Interviewer: The target is a MORN repeat protein from Nocardiopsis: MRRVREEEVEYPDDTYTLLDGDLFTGEVVEYEDGVAVELTTYHEGIAEGPRLSWNEDGQLISQGYMGRLIGAVGPWHEWDRDGNLIREIVFDEAGNIRLIREWDAHGNFSGEEKRKPYRIPRSVRTGDRGPLRWR

The starting binder is: MSERLKEIVKEFKRRKRELAEALGMSNEEFLELLIRDAPELFEGFDDEEIAEMKAIIENIKKKVRREIREERRQ

Here is the predicted structure of the unmutated complex.
Amino acid sequence: MRRVREEEVEYPDDTYTLLDGDLFTGEVVEYEDGVAVELTTYHEGIAEGPRLSWNEDGQLISQGYMGRLIGAVGPWHEWDRDGNLIREIVFDEAGNIRLIREWDAHGNFSGEEKRKPYRIPRSVRTGDRGPLRWR
Amino acid sequence: MSERLKEIVKEFKRRKRELAEALGMSNEEFLELLIRDAPELFEGFDDEEIAEMKAIIENIKKKVRREIREERRQ
């Protein structure tokens, strides 16, 4: 899999990721002061696959998967600077947040929120949640 | 890219601090909120245009994350 720096790619109109004018497939890595801070996987110019983020000390702080033309999908995990898992966000296949779990810095479970996907029939404008995009 | 989509991209960029605050908000949720706030901008959009908006949102979120990191270092 090809890996390039953020500075090597272009994002015309903020839609497609191009390398030398071609739709890019591979990994794009952002660096700050010589330290990798974010890696995004692309397939044919669109974010799809693993995403990783690091703090300035090179420690992993976020990890998850990107669905093509969706955003985050599946489980996403976040860590503090000491390597403790502090948050999990689970997205469904449409990119809706379905579960948020949190832990404190001692590894103790501190909270959970479950969410329903938004779904609003065209003829119904009120419900127990806000509207969702169809399809 | 349609002219109306270009106007929507400008609106996304104007709201990029809100996008950063929505790191716990999915692209689907953010887009639904924007459509609710300004439905006239989205009248008649098809599925491909909606999918493009989610890709645009992701690219803008990436820029906002970069800007936030730069602010914290100063």

Designer: All structures and substitution effects here come from computational predictions, not measurements.

Interviewer: In the binder, Glu32 grazes target Trp134, Lys63 pairs with target Asp14, and Arg69 with target Glu30 and Glu32. Do Glu32 to Asp, Lys63 to Arg and Arg69 to Tyr improve predicted binding?

Designer: No, they make it far worse, and no reliable pose emerges. Tyrosine cannot replace Arg69's salt bridges, which may contribute.

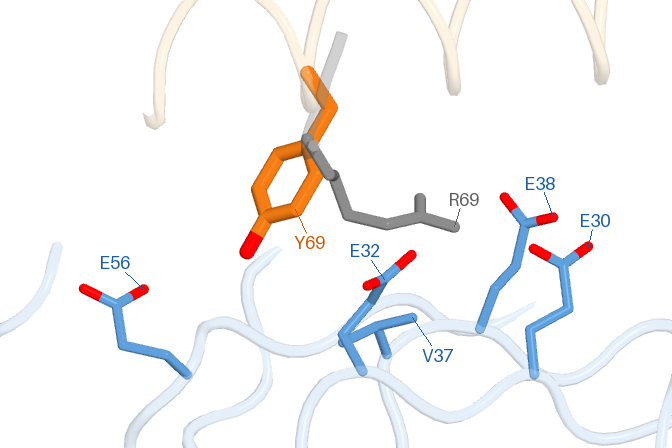
Arg69 to Tyr near target Glu30 and Glu32, with the old side chain gray, the new orange and target residues blue. Each close-up shows one of several predicted models, with close polar atoms joined by dashes; the text counts only contacts that most of the models share.

Interviewer: Binder Ala55, in helix 4, only brushes target Asp14, Thr15, Ile46 and Leu69. Does predicted binding rise after Ala55 to Val?

Designer: Yes, it rises, making this the running best. Valine packs against target Thr15 and Leu69, probably filling space that alanine leaves open.

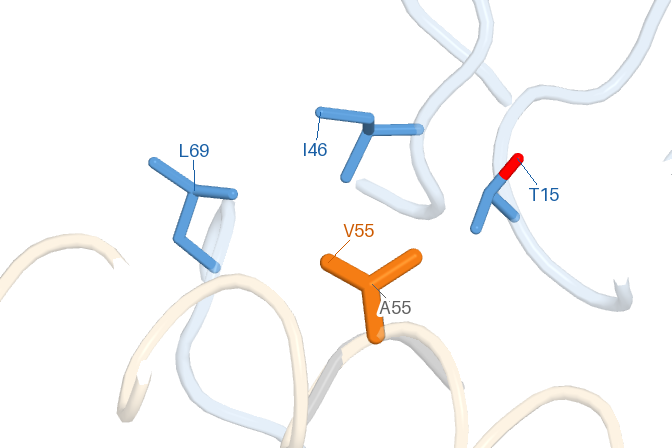
Ala55 to Val near target Thr15, Ile46 and Leu69.

Interviewer: How is binding affected by Phe42 to Ile, Lys54 to Met and Glu58 to Pro? Loop residue Phe42 has no stable contact, Lys54 grazes target Leu69 and Ile70, and Glu58 forms a salt bridge with target Arg51.

Designer: Very negatively, in the prediction. The binder shifts, Ile42 and Met54 contribute little contact, and Pro58 loses the bridge. Proline may also distort helix 4.

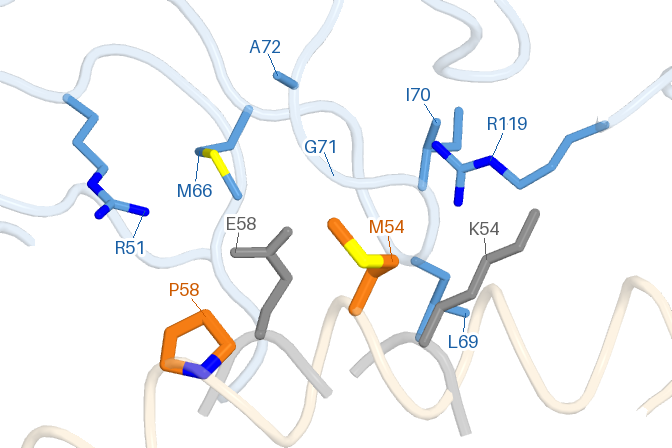
Glu58 to Pro and Lys54 to Met near target Arg51, Leu69 and Ile70.

Interviewer: Binder Leu23 and Phe42 lack steady contacts, while Ile60 rests on target Asp14. Is it true that Leu23 to Ser, Phe42 to Leu and Ile60 to Met weaken binding relative to the running best?

Designer: Yes, predicted binding is weaker. Leu42 reaches target Ile120 and Met60 keeps target Asp14, but the pose moves and binder Asn27 loses its hydrogen bond to target Ile70. Serine might loosen the binder's own packing.

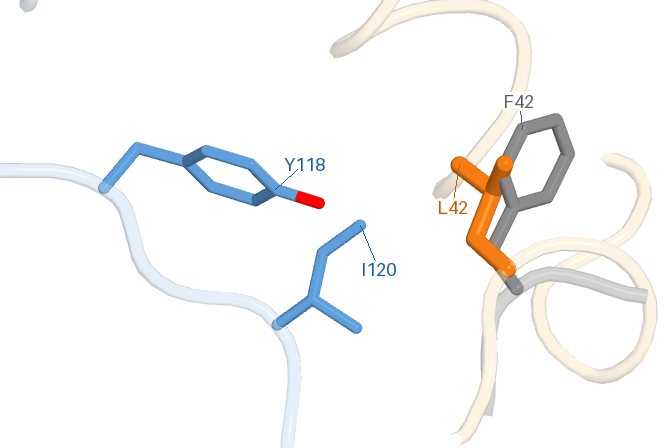
Phe42 to Leu near target Tyr118 and Ile120, with the old binder laid onto the new pose.

Interviewer: Do Phe42 to Glu, Phe45 to Gln and Glu58 to Ser make the binder stick better? Of the phenylalanines, only Phe45 even grazes the target, at Arg125; Glu58 pairs with target Arg51.

Designer: No, predicted binding is much worse, with no dependable placement. Losing both the acid and the loop's aromatic rings could cost charge pairing and fold stability.

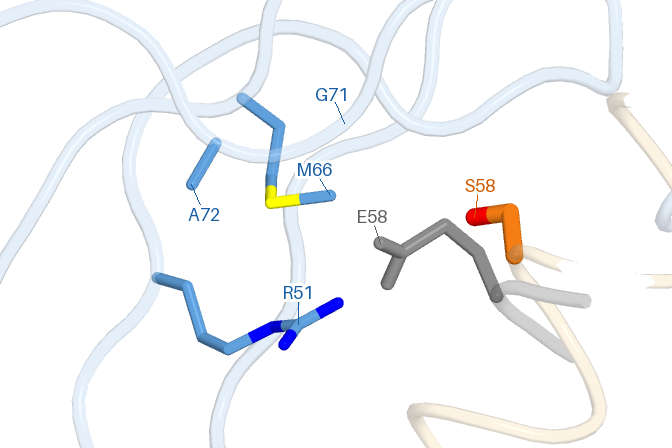
Glu58 to Ser near target Arg51 and Met66, with the variant laid onto the earlier pose.

Interviewer: Binder Gly24 has no steady partner, Glu52 skims target Thr15, and Lys54 skims target Leu69 and Ile70. Does binding rise after Gly24 to Glu, Glu52 to Trp and Lys54 to Arg?

Designer: Yes, computed binding rises, and all three carry forward. Trp52 lies against target Thr15 and Tyr16, while Arg54 packs against target Leu69 and Ile70 and hydrogen-bonds to the former's backbone. Glu24 stays unengaged, but binder Arg15, Glu18 and Leu34 now meet target Trp134. Broader packing plausibly helps, though no substitution can be credited alone.

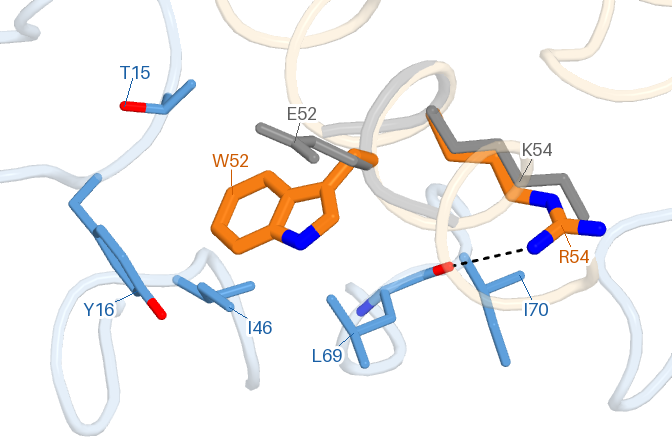
Lys54 to Arg and Glu52 to Trp near target Thr15, Tyr16, Leu69 and Ile70.

Interviewer: How do Arg36 to Lys, Asp37 to Glu and Phe42 to Leu affect binding? Arg36 brushes target Arg129 and Leu132, Asp37 sits against target Leu132, Arg133 and Trp134, and Phe42 brushes target Arg125.

Designer: Negatively, by prediction. Lys36 and Glu37 hold no contact, Leu42 only skims target Val124, and the recent packing around target Trp134 disappears. Since charges are preserved, shape probably matters here.

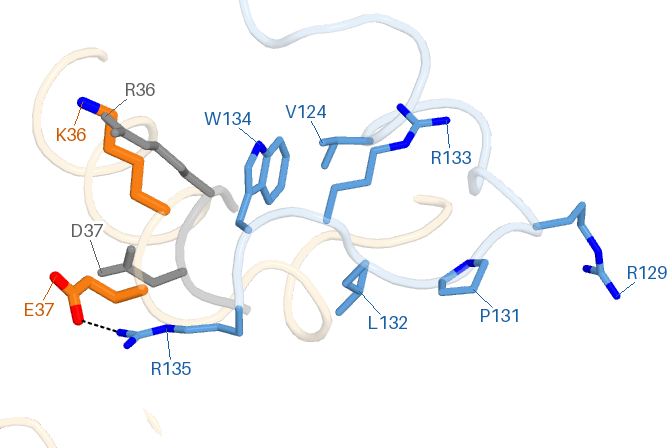
Asp37 to Glu and Arg36 to Lys near target Arg129, Leu132, Arg133 and Trp134.

Interviewer: Binder Asn27 hydrogen-bonds to target Ile70's backbone, Ile56 rests on target Asp14 and Thr15, and Glu70 grazes target Glu32. Does a design with Asn27 to Lys, Ile56 to His and Glu70 to Lys bind more poorly than the running best?

Designer: Yes, far more poorly, as modelled. The pose shifts, neither lysine engages, and His56 retains only target Asp14. The lost hydrogen bond and packing may both count.

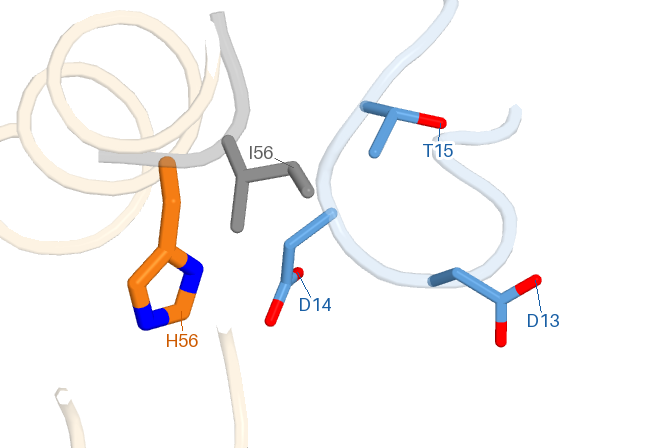
Ile56 to His near target Asp13, Asp14 and Thr15.

Interviewer: Do Trp52 to Val, Glu58 to Val and Ile60 to Asn improve binding? Trp52 covers target Thr15 and Tyr16, Glu58 pairs with target Arg51, and Ile60 touches target Asp14.

Designer: No, the prediction is far worse and gives no trustworthy pose. Helix 4 probably gives up too much packing along with its salt bridge.

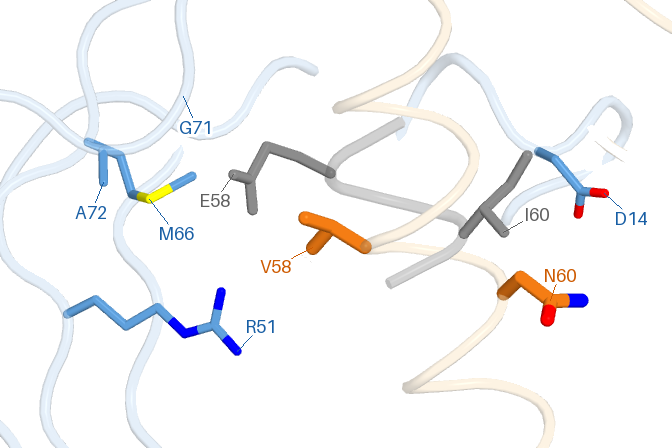
Glu58 to Val and Ile60 to Asn near target Asp14, Arg51 and Met66.

Interviewer: Binder Glu28 contacts target Asn96, Leu34 contacts target Trp134, and Arg54 bonds to target Leu69's backbone. Does binding rise after Glu28 to Asp, Leu34 to Val and Arg54 to Lys?

Designer: No, it is predicted to fall. Asp28 and Lys54 make only glancing contacts, and Val34 loses target Trp134. The shorter side chains seem to lack the reach.

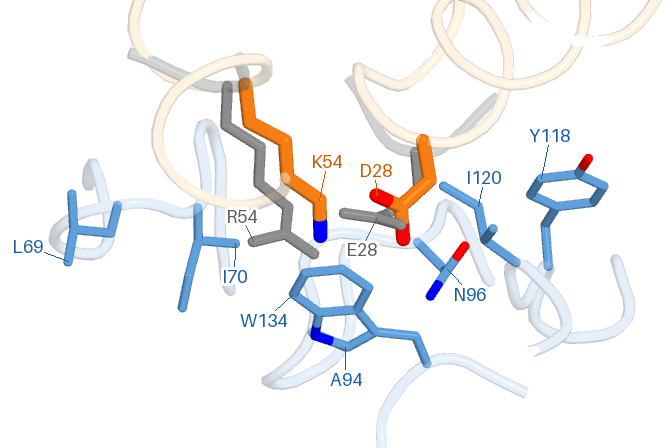
Glu28 to Asp and Arg54 to Lys near target Leu69, Ile70 and Asn96.

Interviewer: What do Phe12 to Leu, Ala38 to Tyr and Glu58 to Asp do to binding? Phe12 and Ala38 have no steady contacts; Glu58 pairs with target Arg51 and lies against target Met66 and Gly71.

Designer: The predicted effect is positive, and this becomes the running best. In a shifted pose, Leu12 and Tyr38 both meet target Trp134, with Tyr38 also reaching target Arg135. Asp58 sheds its packing but keeps the salt bridge. Enclosing the tryptophan may explain the gain, although the substitutions come together.

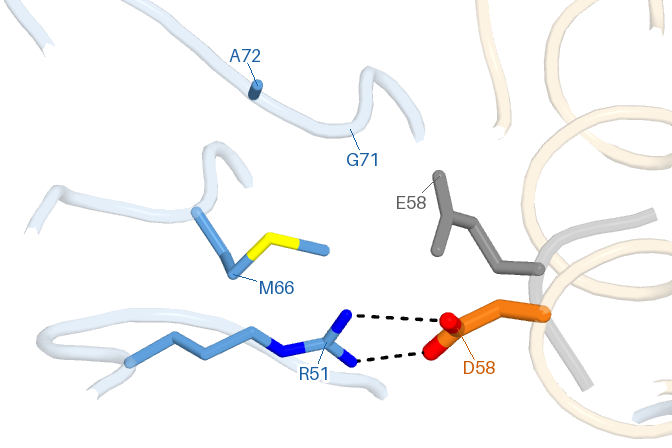
Glu58 to Asp near target Arg51, Met66 and Gly71.

Interviewer: Binder Arg4 hydrogen-bonds to the target backbone at Gly130, and Arg54 does so at Ile70 and Ala94; Phe42 skims target Ile120 and Pro121. Do Arg4 to Lys, Phe42 to Leu and Arg54 to Lys weaken binding?

Designer: Yes, predicted binding drops sharply. Lys4 disengages, Leu42 skims target Ile120, and Lys54 keeps only target Ile70. Lysine probably cannot match the hydrogen bonding of arginine's broad guanidinium group.

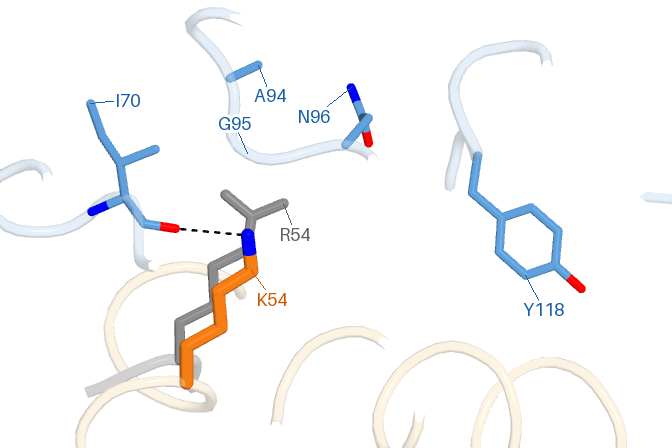
Arg54 to Lys near target Ile70, Ala94 and Gly95.

Interviewer: Binder Leu41, in a loop, nestles against target Leu132 and Trp134. Does Leu41 to Tyr make the binder stick better?

Designer: No, modelled binding worsens. Tyrosine keeps target Leu132 and hydrogen-bonds to target Arg133's backbone, but loses target Trp134, and some helix 4 contacts go too. The new bond apparently fails to compensate.

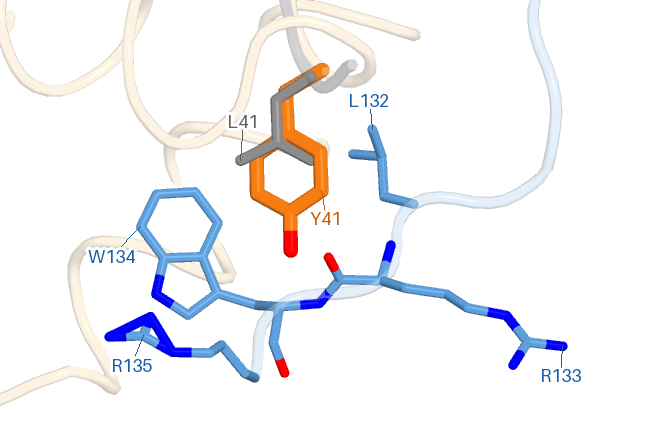
Leu41 to Tyr near target Leu132, Arg133 and Trp134.

Interviewer: Does binding rise after Glu32 to Gln, Glu40 to Val and Lys62 to Asn? Binder Glu32 rests on target Tyr118, Glu40 lacks a partner, and Lys62 touches target Tyr11 and pairs with target Glu38, near target Arg51.

Designer: No, computed binding falls. Gln32 keeps its packing and Val40 stays unengaged, but Asn62 merely brushes target Glu38 and Arg51. Losing lysine's contacts likely outweighs any relief from repulsion by that arginine.

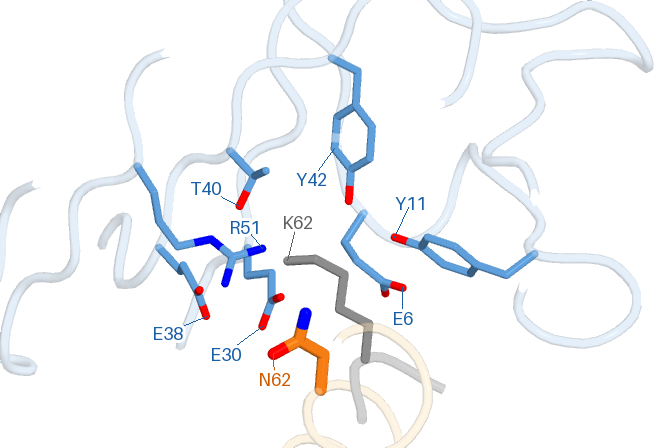
Lys62 to Asn near target Tyr11, Glu38 and Arg51.

Interviewer: Binder Lys13 pairs with target Asp14, Phe45 grazes target Ile120 and Arg129, and Arg54 holds target Ile70, Ala94 and Gly95. How is binding affected by Lys13 to His, Phe45 to Leu and Arg54 to Lys?

Designer: Negatively, according to the prediction. His13 trades the salt bridge for a hydrogen bond and packing, Leu45 has no steady contact, and Lys54 again keeps only target Ile70. Weaker polar anchoring may be responsible.

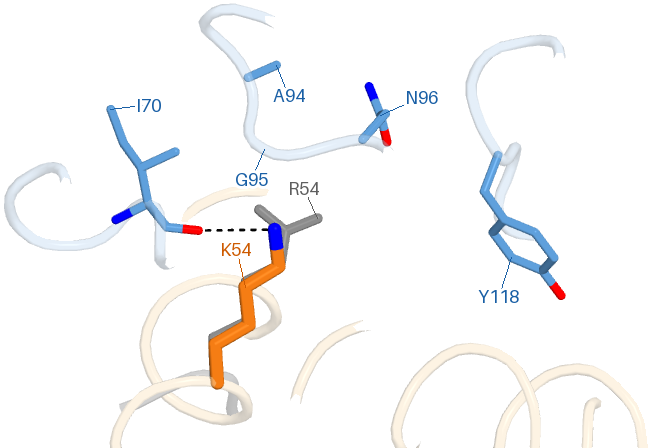
Arg54 to Lys beside target Ile70, Ala94 and Gly95.

Interviewer: Binder Gly44 hydrogen-bonds to target Pro121, backbone to backbone. Does the Gly44 to Leu design bind more poorly than the running best?

Designer: Yes, it is expected to. The bond disappears, and leucine only brushes target Arg122 and Ser123. Glycine's flexibility probably lets the loop take the required shape.

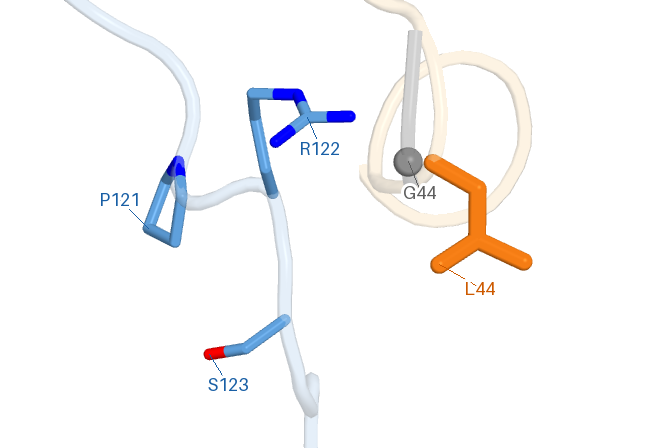
Gly44 to Leu near target Pro121, Arg122 and Ser123.

Interviewer: Which design is best overall?

Designer: The one combining Phe12 to Leu, Gly24 to Glu, Ala38 to Tyr, Glu52 to Trp, Lys54 to Arg, Ala55 to Val and Glu58 to Asp. Its interface is confidently modelled, and its predicted binding is far better than the starting binder's: MSERLKEIVKELKRRKRELAEALEMSNEEFLELLIRDYPELFEGFDDEEIAWMRVIIDNIKKKVRREIREERRQ

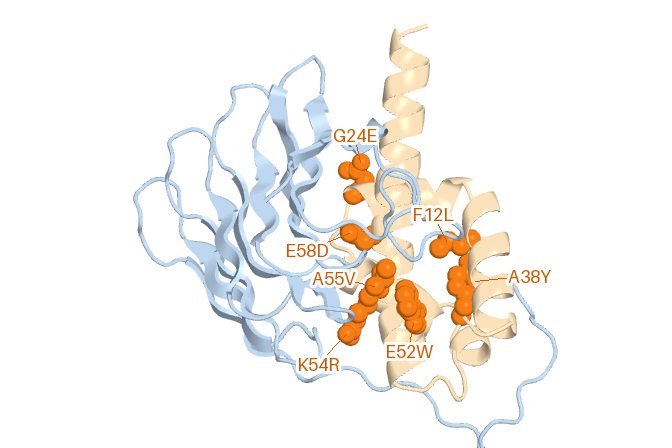
The final complex, with the target pale blue, the binder pale orange and side chains differing from the start as orange spheres.

Interviewer: What does this target want from a binder?

Designer: The predictions favor a helix 4 that combines hydrophobic packing with matched charges. Binder Trp52, Val55 and Ile56 cover the patch around target Thr15, though only valine's benefit is isolated. Arg54 reaches the target backbone, and an acid at binder position 58 meets target Arg51. Binder Lys62, Lys63, Arg65, Arg66 and Arg69 pair with target acids, including Glu6, Asp14, Glu30, Glu32 and Glu38.

They also favor hydrophobic side chains around target Trp134, supplied by binder Leu12, Tyr38 and Leu41, and glycine at binder position 44. In the binder, they disfavor tyrosine at 41 and leucine at 44. Removing the acid at 58, returning Arg54 to lysine or replacing Phe42 also looks unfavorable, although that evidence always involves other substitutions.